Mutating a helical minibinder against a YceI-like protein

The target was a lipid/polyisoprenoid-binding YceI-like domain-containing protein from Pseudomonadota, with this sequence: MKRNSRRGSATLRATLAAVLAATGIAANLAWAQVDAAKSSVTAVARQIGVPMEGKFKKFDANVSFDPAKLATSTAKIEIDVASFEIGDAETTKEVKGKDWFDAARYPKAVFQSTSIKNGTPGKYDVAGKLTIKGKTVDVVVPATYRQEGGAQVFEGALPIKRTAFNIGDGEWKDTSVVADDVQIKFRIVLARK

Its site combined a largely nonpolar stretch from Q47 to M52, an acidic region from D88 to W100, and a segment from E171 to V177 that included W172.

The starting design was a helical minibinder of 93 residues: MEEERERRAENKTKKELREELEELQEQPAEIYEVESSGPSEEERKEVFEEAEEILDEMAEEYGVEFEEAETFNDLKYRIVKLFWKIMRLLKQQ

Backbone model:
Amino acid sequence: MKRNSRRGSATLRATLAAVLAATGIAANLAWAQVDAAKSSVTAVARQIGVPMEGKFKKFDANVSFDPAKLATSTAKIEIDVASFEIGDAETTKEVKGKDWFDAARYPKAVFQSTSIKNGTPGKYDVAGKLTIKGKTVDVVVPATYRQEGGAQVFEGALPIKRTAFNIGDGEWKDTSVVADDVQIKFRIVLARK
Amino acid sequence: MEEERERRAENKTKKELREELEELQEQPAEIYEVESSGPSEEERKEVFEEAEEILDEMAEEYGVEFEEAETFNDLKYRIVKLFWKIMRLLKQQ
């Protein structure tokens, strides 16, 4: 009686473990490509002529990139806006607020590629749609690509206009105070496969 | 002391806050002109000390603390920090 129950229970547990492992592997392939420890996304804007750099600490990337097959290559980057940090805690809280990112209402900034073209050797122009605070703008992201130890590494900088996304509303619309030009700097390291 | 300074800033009118924002916005232009034009060391020192005095008075008034300033870039960061403080007070009124 107990011996048959233990064997049935062990067989059932082993079966469930195999299913969970297979499900977990498939789920990992669907979303887990970013090496967070080696990757960064930052924004630099001048405030009364002073360059200030903020960091997005949480983001995901879903990238299918083959330099020999650019026509079928794609990239999607999703940034957790609430993970943004800049200056001190009070400034960070304000920038996440309604006049700036409005992170409570617009929790994600999203880039979705539409085409990828080779510019110069090792450099690519990644055209796509950038959505921040509910506004979508067509952009071309200049990026370099290389492989490091089997990982894919993308680096670059994207200039944007913050007013195109209504970032800095009200009194902050005055671009002589916080400049309209923002440099989005990135390093995206993707685990092999 | 800090509570008393913050209370003084909270009593400022919108007009007073906007006038001080205007003064803050003028400081970077003066700093940039001196920094880039190459005036004498004495002229640069005088501009630095005058700007530092103004910013220290505002910091006391708004309850903002600064680290010691050694460069014009340090003064620019003080200007930015004061600007955010005053803008927050304007928004609260």

It faced the target with helices 2 and 4. All structures and binding outcomes here were computed, and none came from an assay. Each round mutated the best design so far and was compared with it.

Round 1 combined V80R and M87F in helix 4. V80 had rested against target Q47 and V50, and M87 against target E171 and W172. The pair was expected to reduce affinity and was dropped. No reliable binding pose emerged, so crowding by the larger side chains was only a possible explanation.

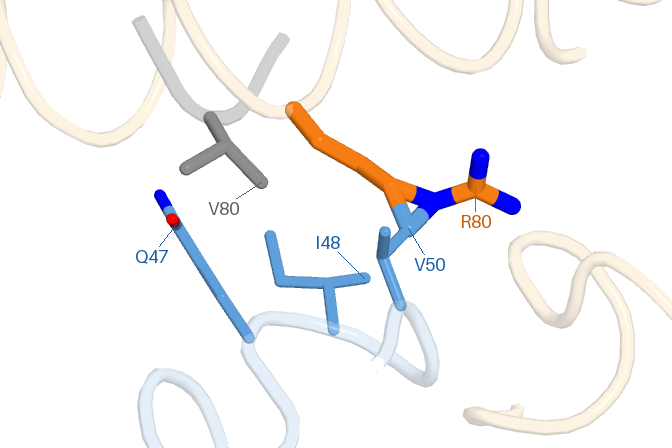
V80R near target Q47, I48 and V50, with the old side chain gray, the new one orange and target residues blue. In every panel, a dashed line is a polar contact in that particular model; the text counts only contacts that most of the models share.

Round 2 tried R18Y in helix 2 and I79M in helix 4. R18 had formed a salt bridge with target E171, while I79 lay against target I48. Predicted binding was about the same, and neither was kept. Y18 hydrogen-bonded to E171 and M79 only grazed I48, but new contacts from binder K14, L24 and Q25 may have compensated.

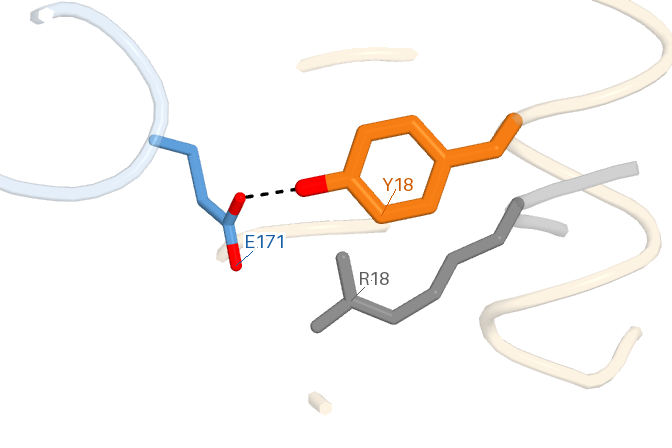
R18Y beside target E171.

Round 3 paired I79F with R88Q in helix 4, replacing the isoleucine beside target I48 and an arginine salt-bridged to target E90. Expected affinity hardly moved, and the starting design stayed. Both new side chains made only marginal contact, perhaps offset by binder K14 pairing with target E171 and binder Q25 reaching target I48 and S176.

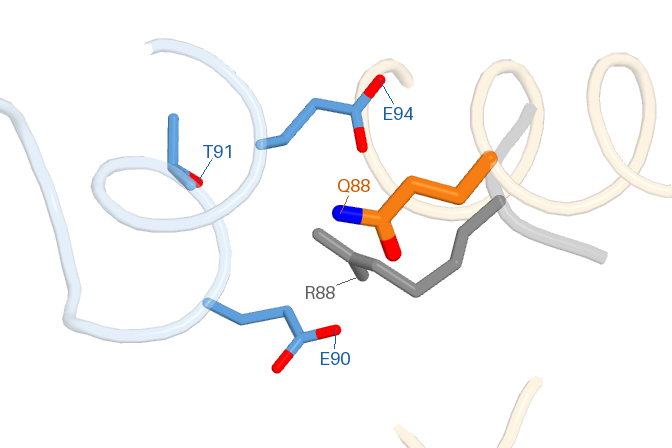
R88Q with target E90, T91 and E94.

Round 4 made W84M in helix 4. The tryptophan had hydrogen-bonded to target Q47 and nestled among T91, E94, V95, W100 and W172. The mutation was a predicted loss and was discarded. The binder could no longer be placed confidently, plausibly because methionine offered neither a flat ring nor a side-chain hydrogen-bond donor.

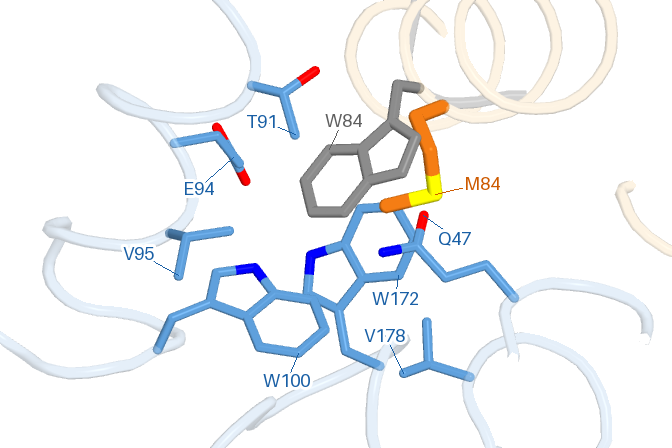
W84M among target Q47, T91, E94, V95, W100 and W172.

Round 5 introduced Q25K in helix 2, where glutamine had just brushed target V177. This design was predicted to bind more tightly and became the best design so far. K25 lay along target I48 and hydrogen-bonded to S176. Lysine probably suited the spot because its long hydrocarbon stem could cover a nonpolar surface while its amine reached a polar partner.

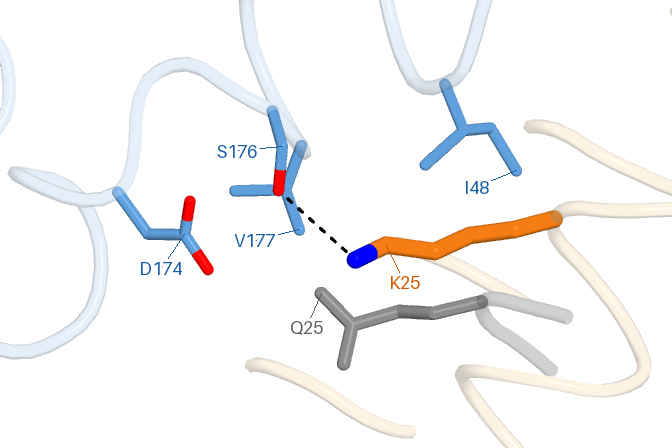
Q25K with target I48, D174, S176 and V177.

Round 6 brought K76A, Y77K and W84H into helix 4. K76 had touched target V50, Y77 by then had no stable partner, and W84 still sat between target Q47, E94 and W172. Together they were expected to enhance affinity, and all were carried forward. A76 still met V50, K77 reached target M52, and H84 kept the Q47 hydrogen bond and W172 contact. Histidine apparently supplied an adequate hydrogen-bonding ring, though no mutation could be credited alone.

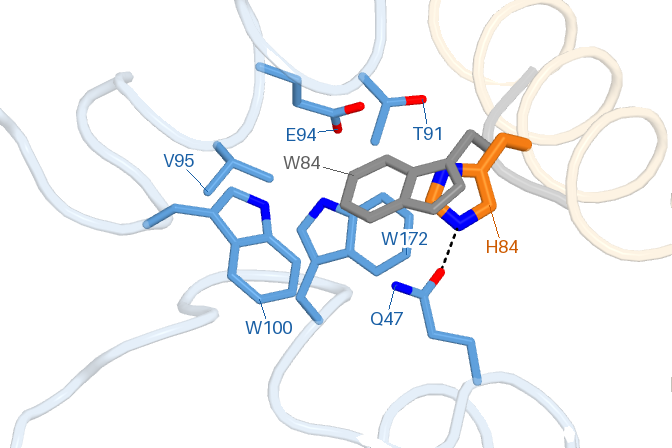
W84H surrounded by target Q47, T91, E94, V95, W100 and W172.

Round 7 tested K81F and Q92A in helix 4. K81 had been salt-bridged to target D88, whereas Q92 had no lasting contact. The result was a predicted gain, and both were kept. F81 met target M52, G87 and T91, and A92 stayed free. Binder F83 also reached target W172, and binder H84 gained a hydrogen bond to target E94, so the benefit may have come from better seating of the helix.

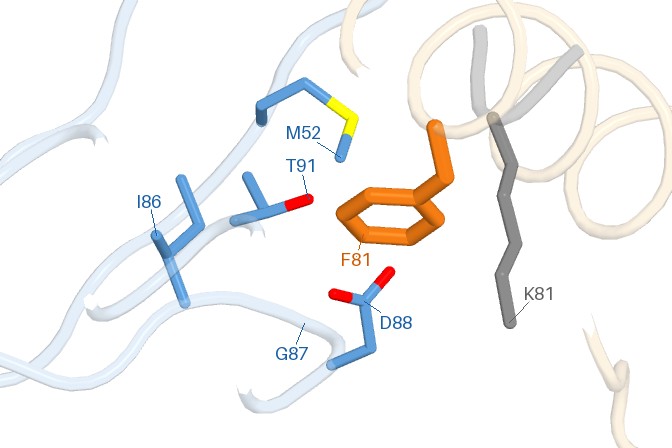
K81F near target M52, G87, D88 and T91.

Round 8 made V80G and K91N in helix 4. V80 had been enclosed by target Q47, I48, V50 and M52, and K91 had formed a salt bridge with target D99. The design was predicted to bind much more weakly and was rejected. G80 made only a backbone hydrogen bond to Q47, and N91 touched target E171. Lost nonpolar packing, the missing charge pair and glycine's poor helix propensity could all have contributed.

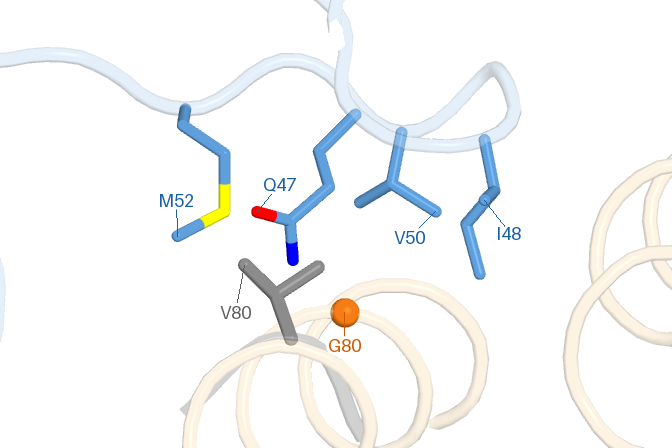
V80G with target Q47, I48, V50 and M52.

Round 9 tried P28A in helix 2, where proline had sat against target I48 and V50. This was a large predicted loss, so proline stayed. A28 reached only I48, and binder residues 77, 80 and 81 all lost contact with target M52. The proline ring probably helped position the binder over the whole nonpolar stretch.

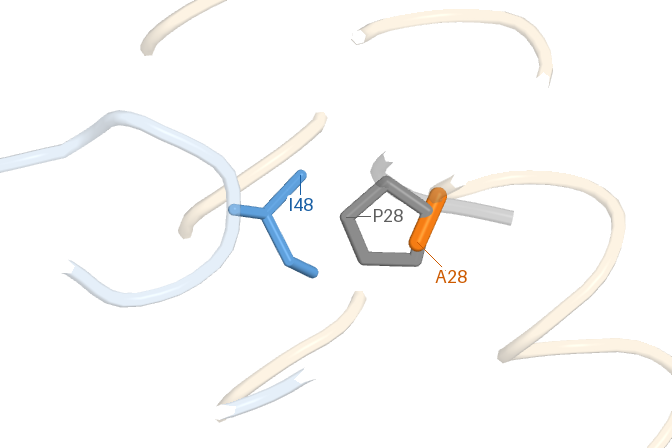
P28A beside target I48, with the old binder laid onto the new pose.

Round 10 made L24V in helix 2, at a leucine that only skimmed target I48. It was expected to hurt binding and was not kept. V24 was similarly peripheral, but binder F83 lost target W172, and binder H84 lost its contact with target T91 and hydrogen bond to E94. The effect seemed indirect, perhaps because beta-branched valine altered how the helices fitted together.

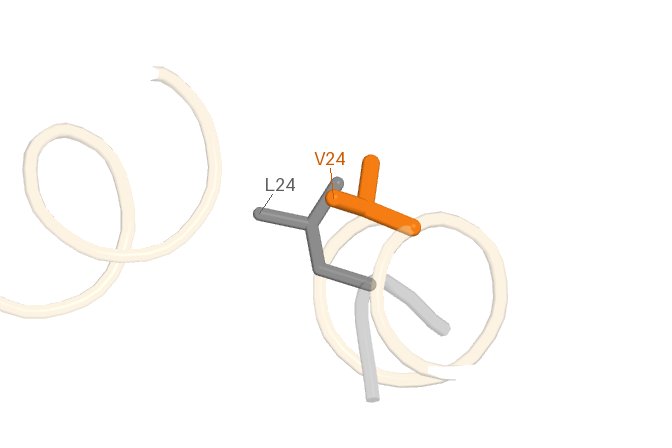
L24V, with no target residue near enough to draw.

Round 11 combined F81Q and F83Y in helix 4. F81 had contacted target M52, G87 and T91, and F83 had spanned target I48, W172 and V177. The pair was expected to help binding and entered the best design so far. Q81 settled against target D88, Y83 kept the same partners, and binder K25 regained its hydrogen bond to target S176. A neutral polar side chain may have suited the edge of the acidic region, although the two mutations were not separated.

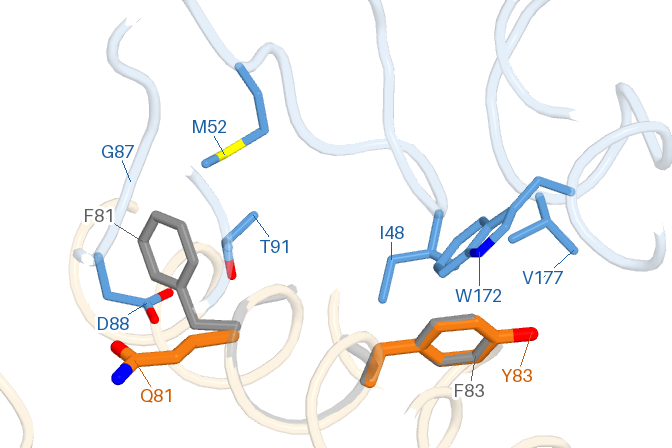
F83Y and F81Q with target I48, M52, G87, D88, T91, W172 and V177.

Round 12 tested R7K in helix 1 and L90K in helix 4. Neither original residue had consistently touched the target. The mutations were expected to reduce affinity sharply and were dropped. No dependable pose was obtained, and the known contacts did not explain the result.

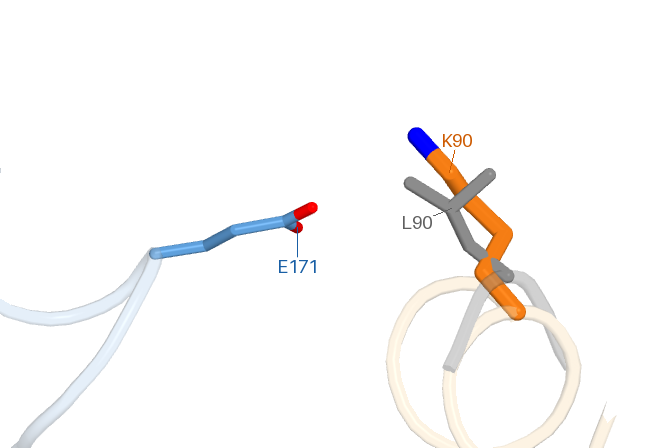
L90K near target E171.

Round 13 joined I79F with H84E in helix 4. I79 had been at the fringe of target I48, while H84 had hydrogen-bonded to target Q47 and E94 and touched T91 and W172. A large predicted loss followed, and neither was retained. F79 remained marginal, and E84 kept Q47 and T91 but lost E94 and W172. Since I79F had been tolerated in round 3, the likelier cause was exchanging a ring for a negative charge beside E94.

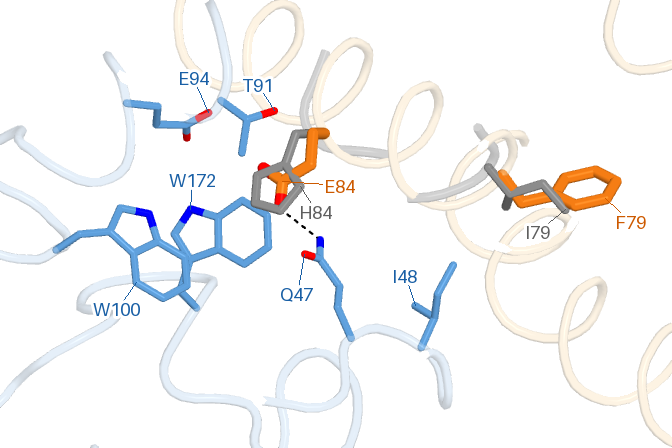
H84E and I79F with target Q47, I48, T91, E94, W100 and W172.

Round 14 made Y83N and K91Q in helix 4. Y83 had covered target I48, W172 and V177, and K91 had paired with target D99. The design was predicted to bind far more weakly and was set aside. N83 still touched I48 and hydrogen-bonded to target Q47, while Q91 hydrogen-bonded to D99 and the target backbone at D169 and E171. These bonds apparently could not replace the aromatic packing, the salt bridge, or both.

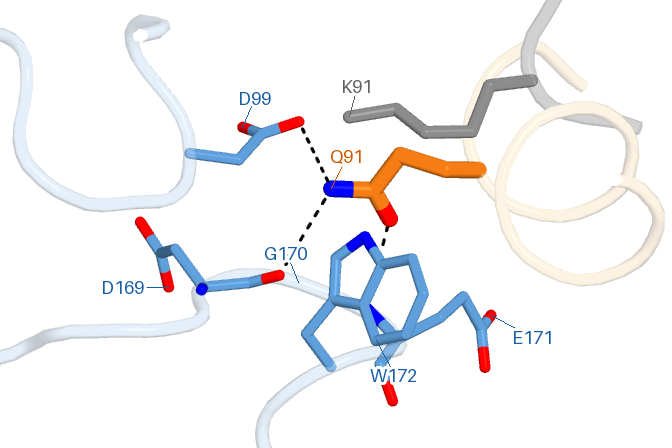
K91Q with target D99, D169, G170, E171 and W172.

Round 15 reversed a charge with E57K in helix 3, where glutamate had no regular target partner. Predicted affinity was essentially unchanged, and the mutation was not adopted. K57 likewise found no partner, probably lying too far from the interface to matter.

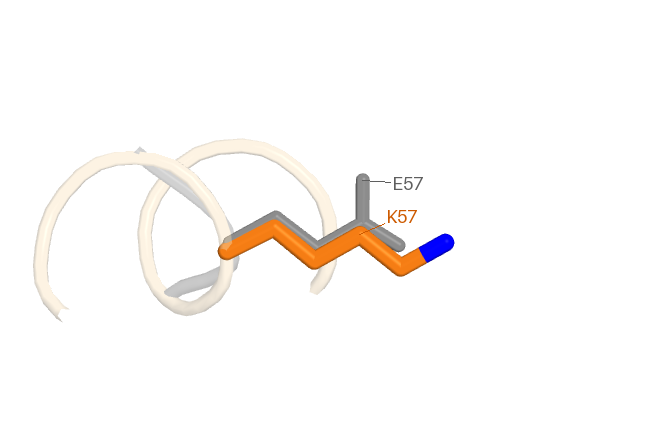
E57K, with no target residue within drawing distance.

Round 16 paired Y83F with K85A in helix 4. Y83 had lain across target I48, W172 and V177, and K85 had formed a salt bridge with target E90. Expected binding stayed level, so the best design so far stood. F83 preserved the ring contacts, A85 made no lasting contact, and binder R88 also lost its bridge to E90. This suggested that neither the tyrosine hydroxyl nor the E90 bridges were essential.

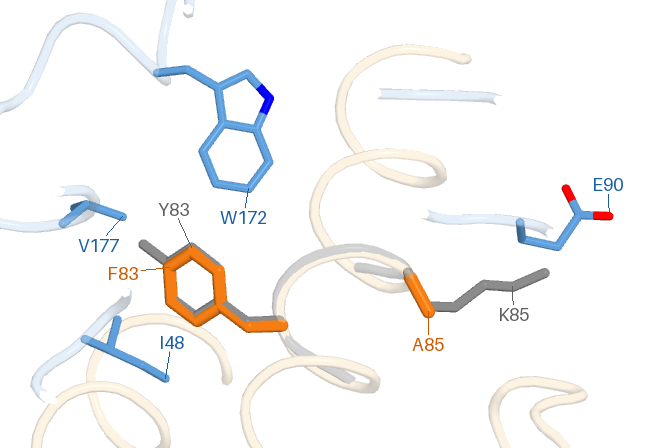
Y83F and K85A with target I48, E90, W172 and V177.

Round 17 tried Y32L in helix 2 with Q81F in helix 4. Y32 had lightly touched target G49, V50 and P51, and Q81 had rested on target D88. The pair was expected to hurt binding and was discarded. L32 had no stable contact, F81 returned to target M52, G87 and T91, and binder K25 lost its hydrogen bond to target S176. That bond had also vanished in round 16 without a predicted cost, making it an incomplete explanation.

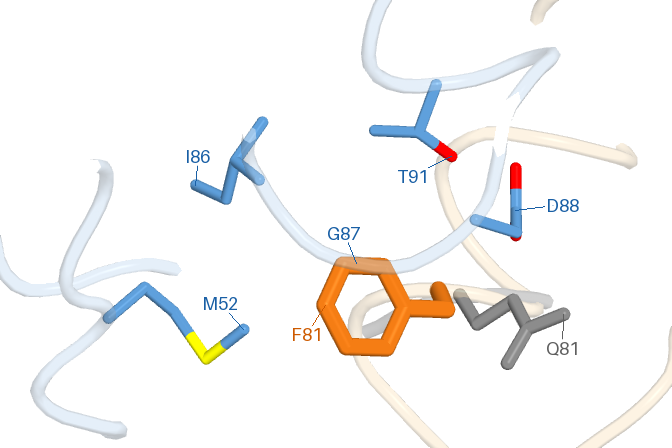
Q81F beside target M52, I86, G87, D88 and T91.

Round 18 combined E68P, in a binder loop with no persistent target contact at that position, with Q81F, again replacing the glutamine against target D88. This was a predicted loss, and neither was kept. P68 remained unengaged, F81 touched target M52, G87, D88 and T91, and the pose shifted. Two losses sharing Q81F suggested that glutamine suited this position better despite its smaller footprint, though neither round isolated it.

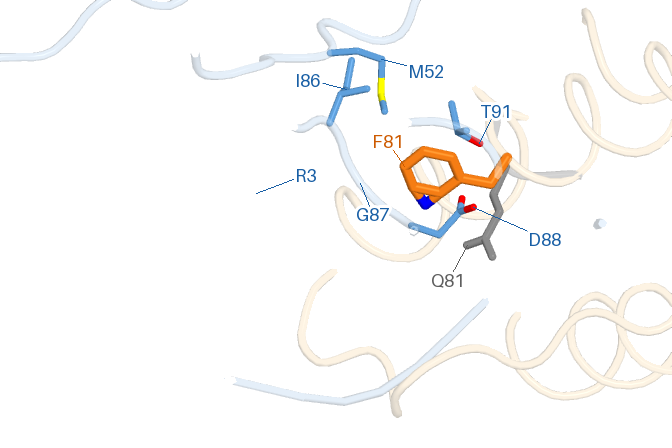
Q81F with target R3, M52, I86, G87, D88 and T91.

The best design overall came from round 11 and carried Q25K, K76A, Y77K, K81Q, F83Y, W84H and Q92A. It had a confidently modelled interface and was predicted to bind far more tightly than the start.

Its sequence was: MEEERERRAENKTKKELREELEELKEQPAEIYEVESSGPSEEERKEVFEEAEEILDEMAEEYGVEFEEAETFNDLAKRIVQLYHKIMRLLKAQ

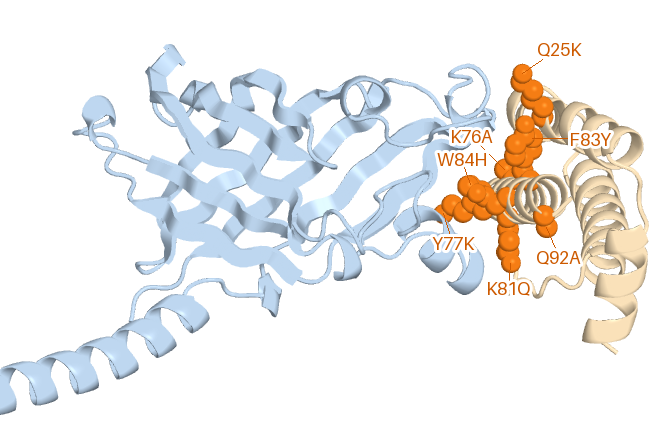
The final complex, with the target pale blue, the binder pale orange and side chains that differ from the start as orange spheres.

Overall, the predictions favored a binder that covered the target's I48, V50 and M52 with compact nonpolar side chains, namely proline at binder position 28 and probably valine at 80. They favored an aromatic ring at 83 across target I48, W172 and V177, and a hydrogen-bonding ring such as histidine at 84 beside target Q47 and E94. Around this core, they favored lysine at 25 toward target I48 and S176, and leucine over valine at 24. On evidence from combined mutations only, they also favored glutamine at 81 near target D88 and lysine at 91 opposite target D99. They argued against shrinking 28, placing glycine or arginine at 80, removing the ring at 83 or 84, or putting an acid at 84, even when the replacement made hydrogen bonds of its own.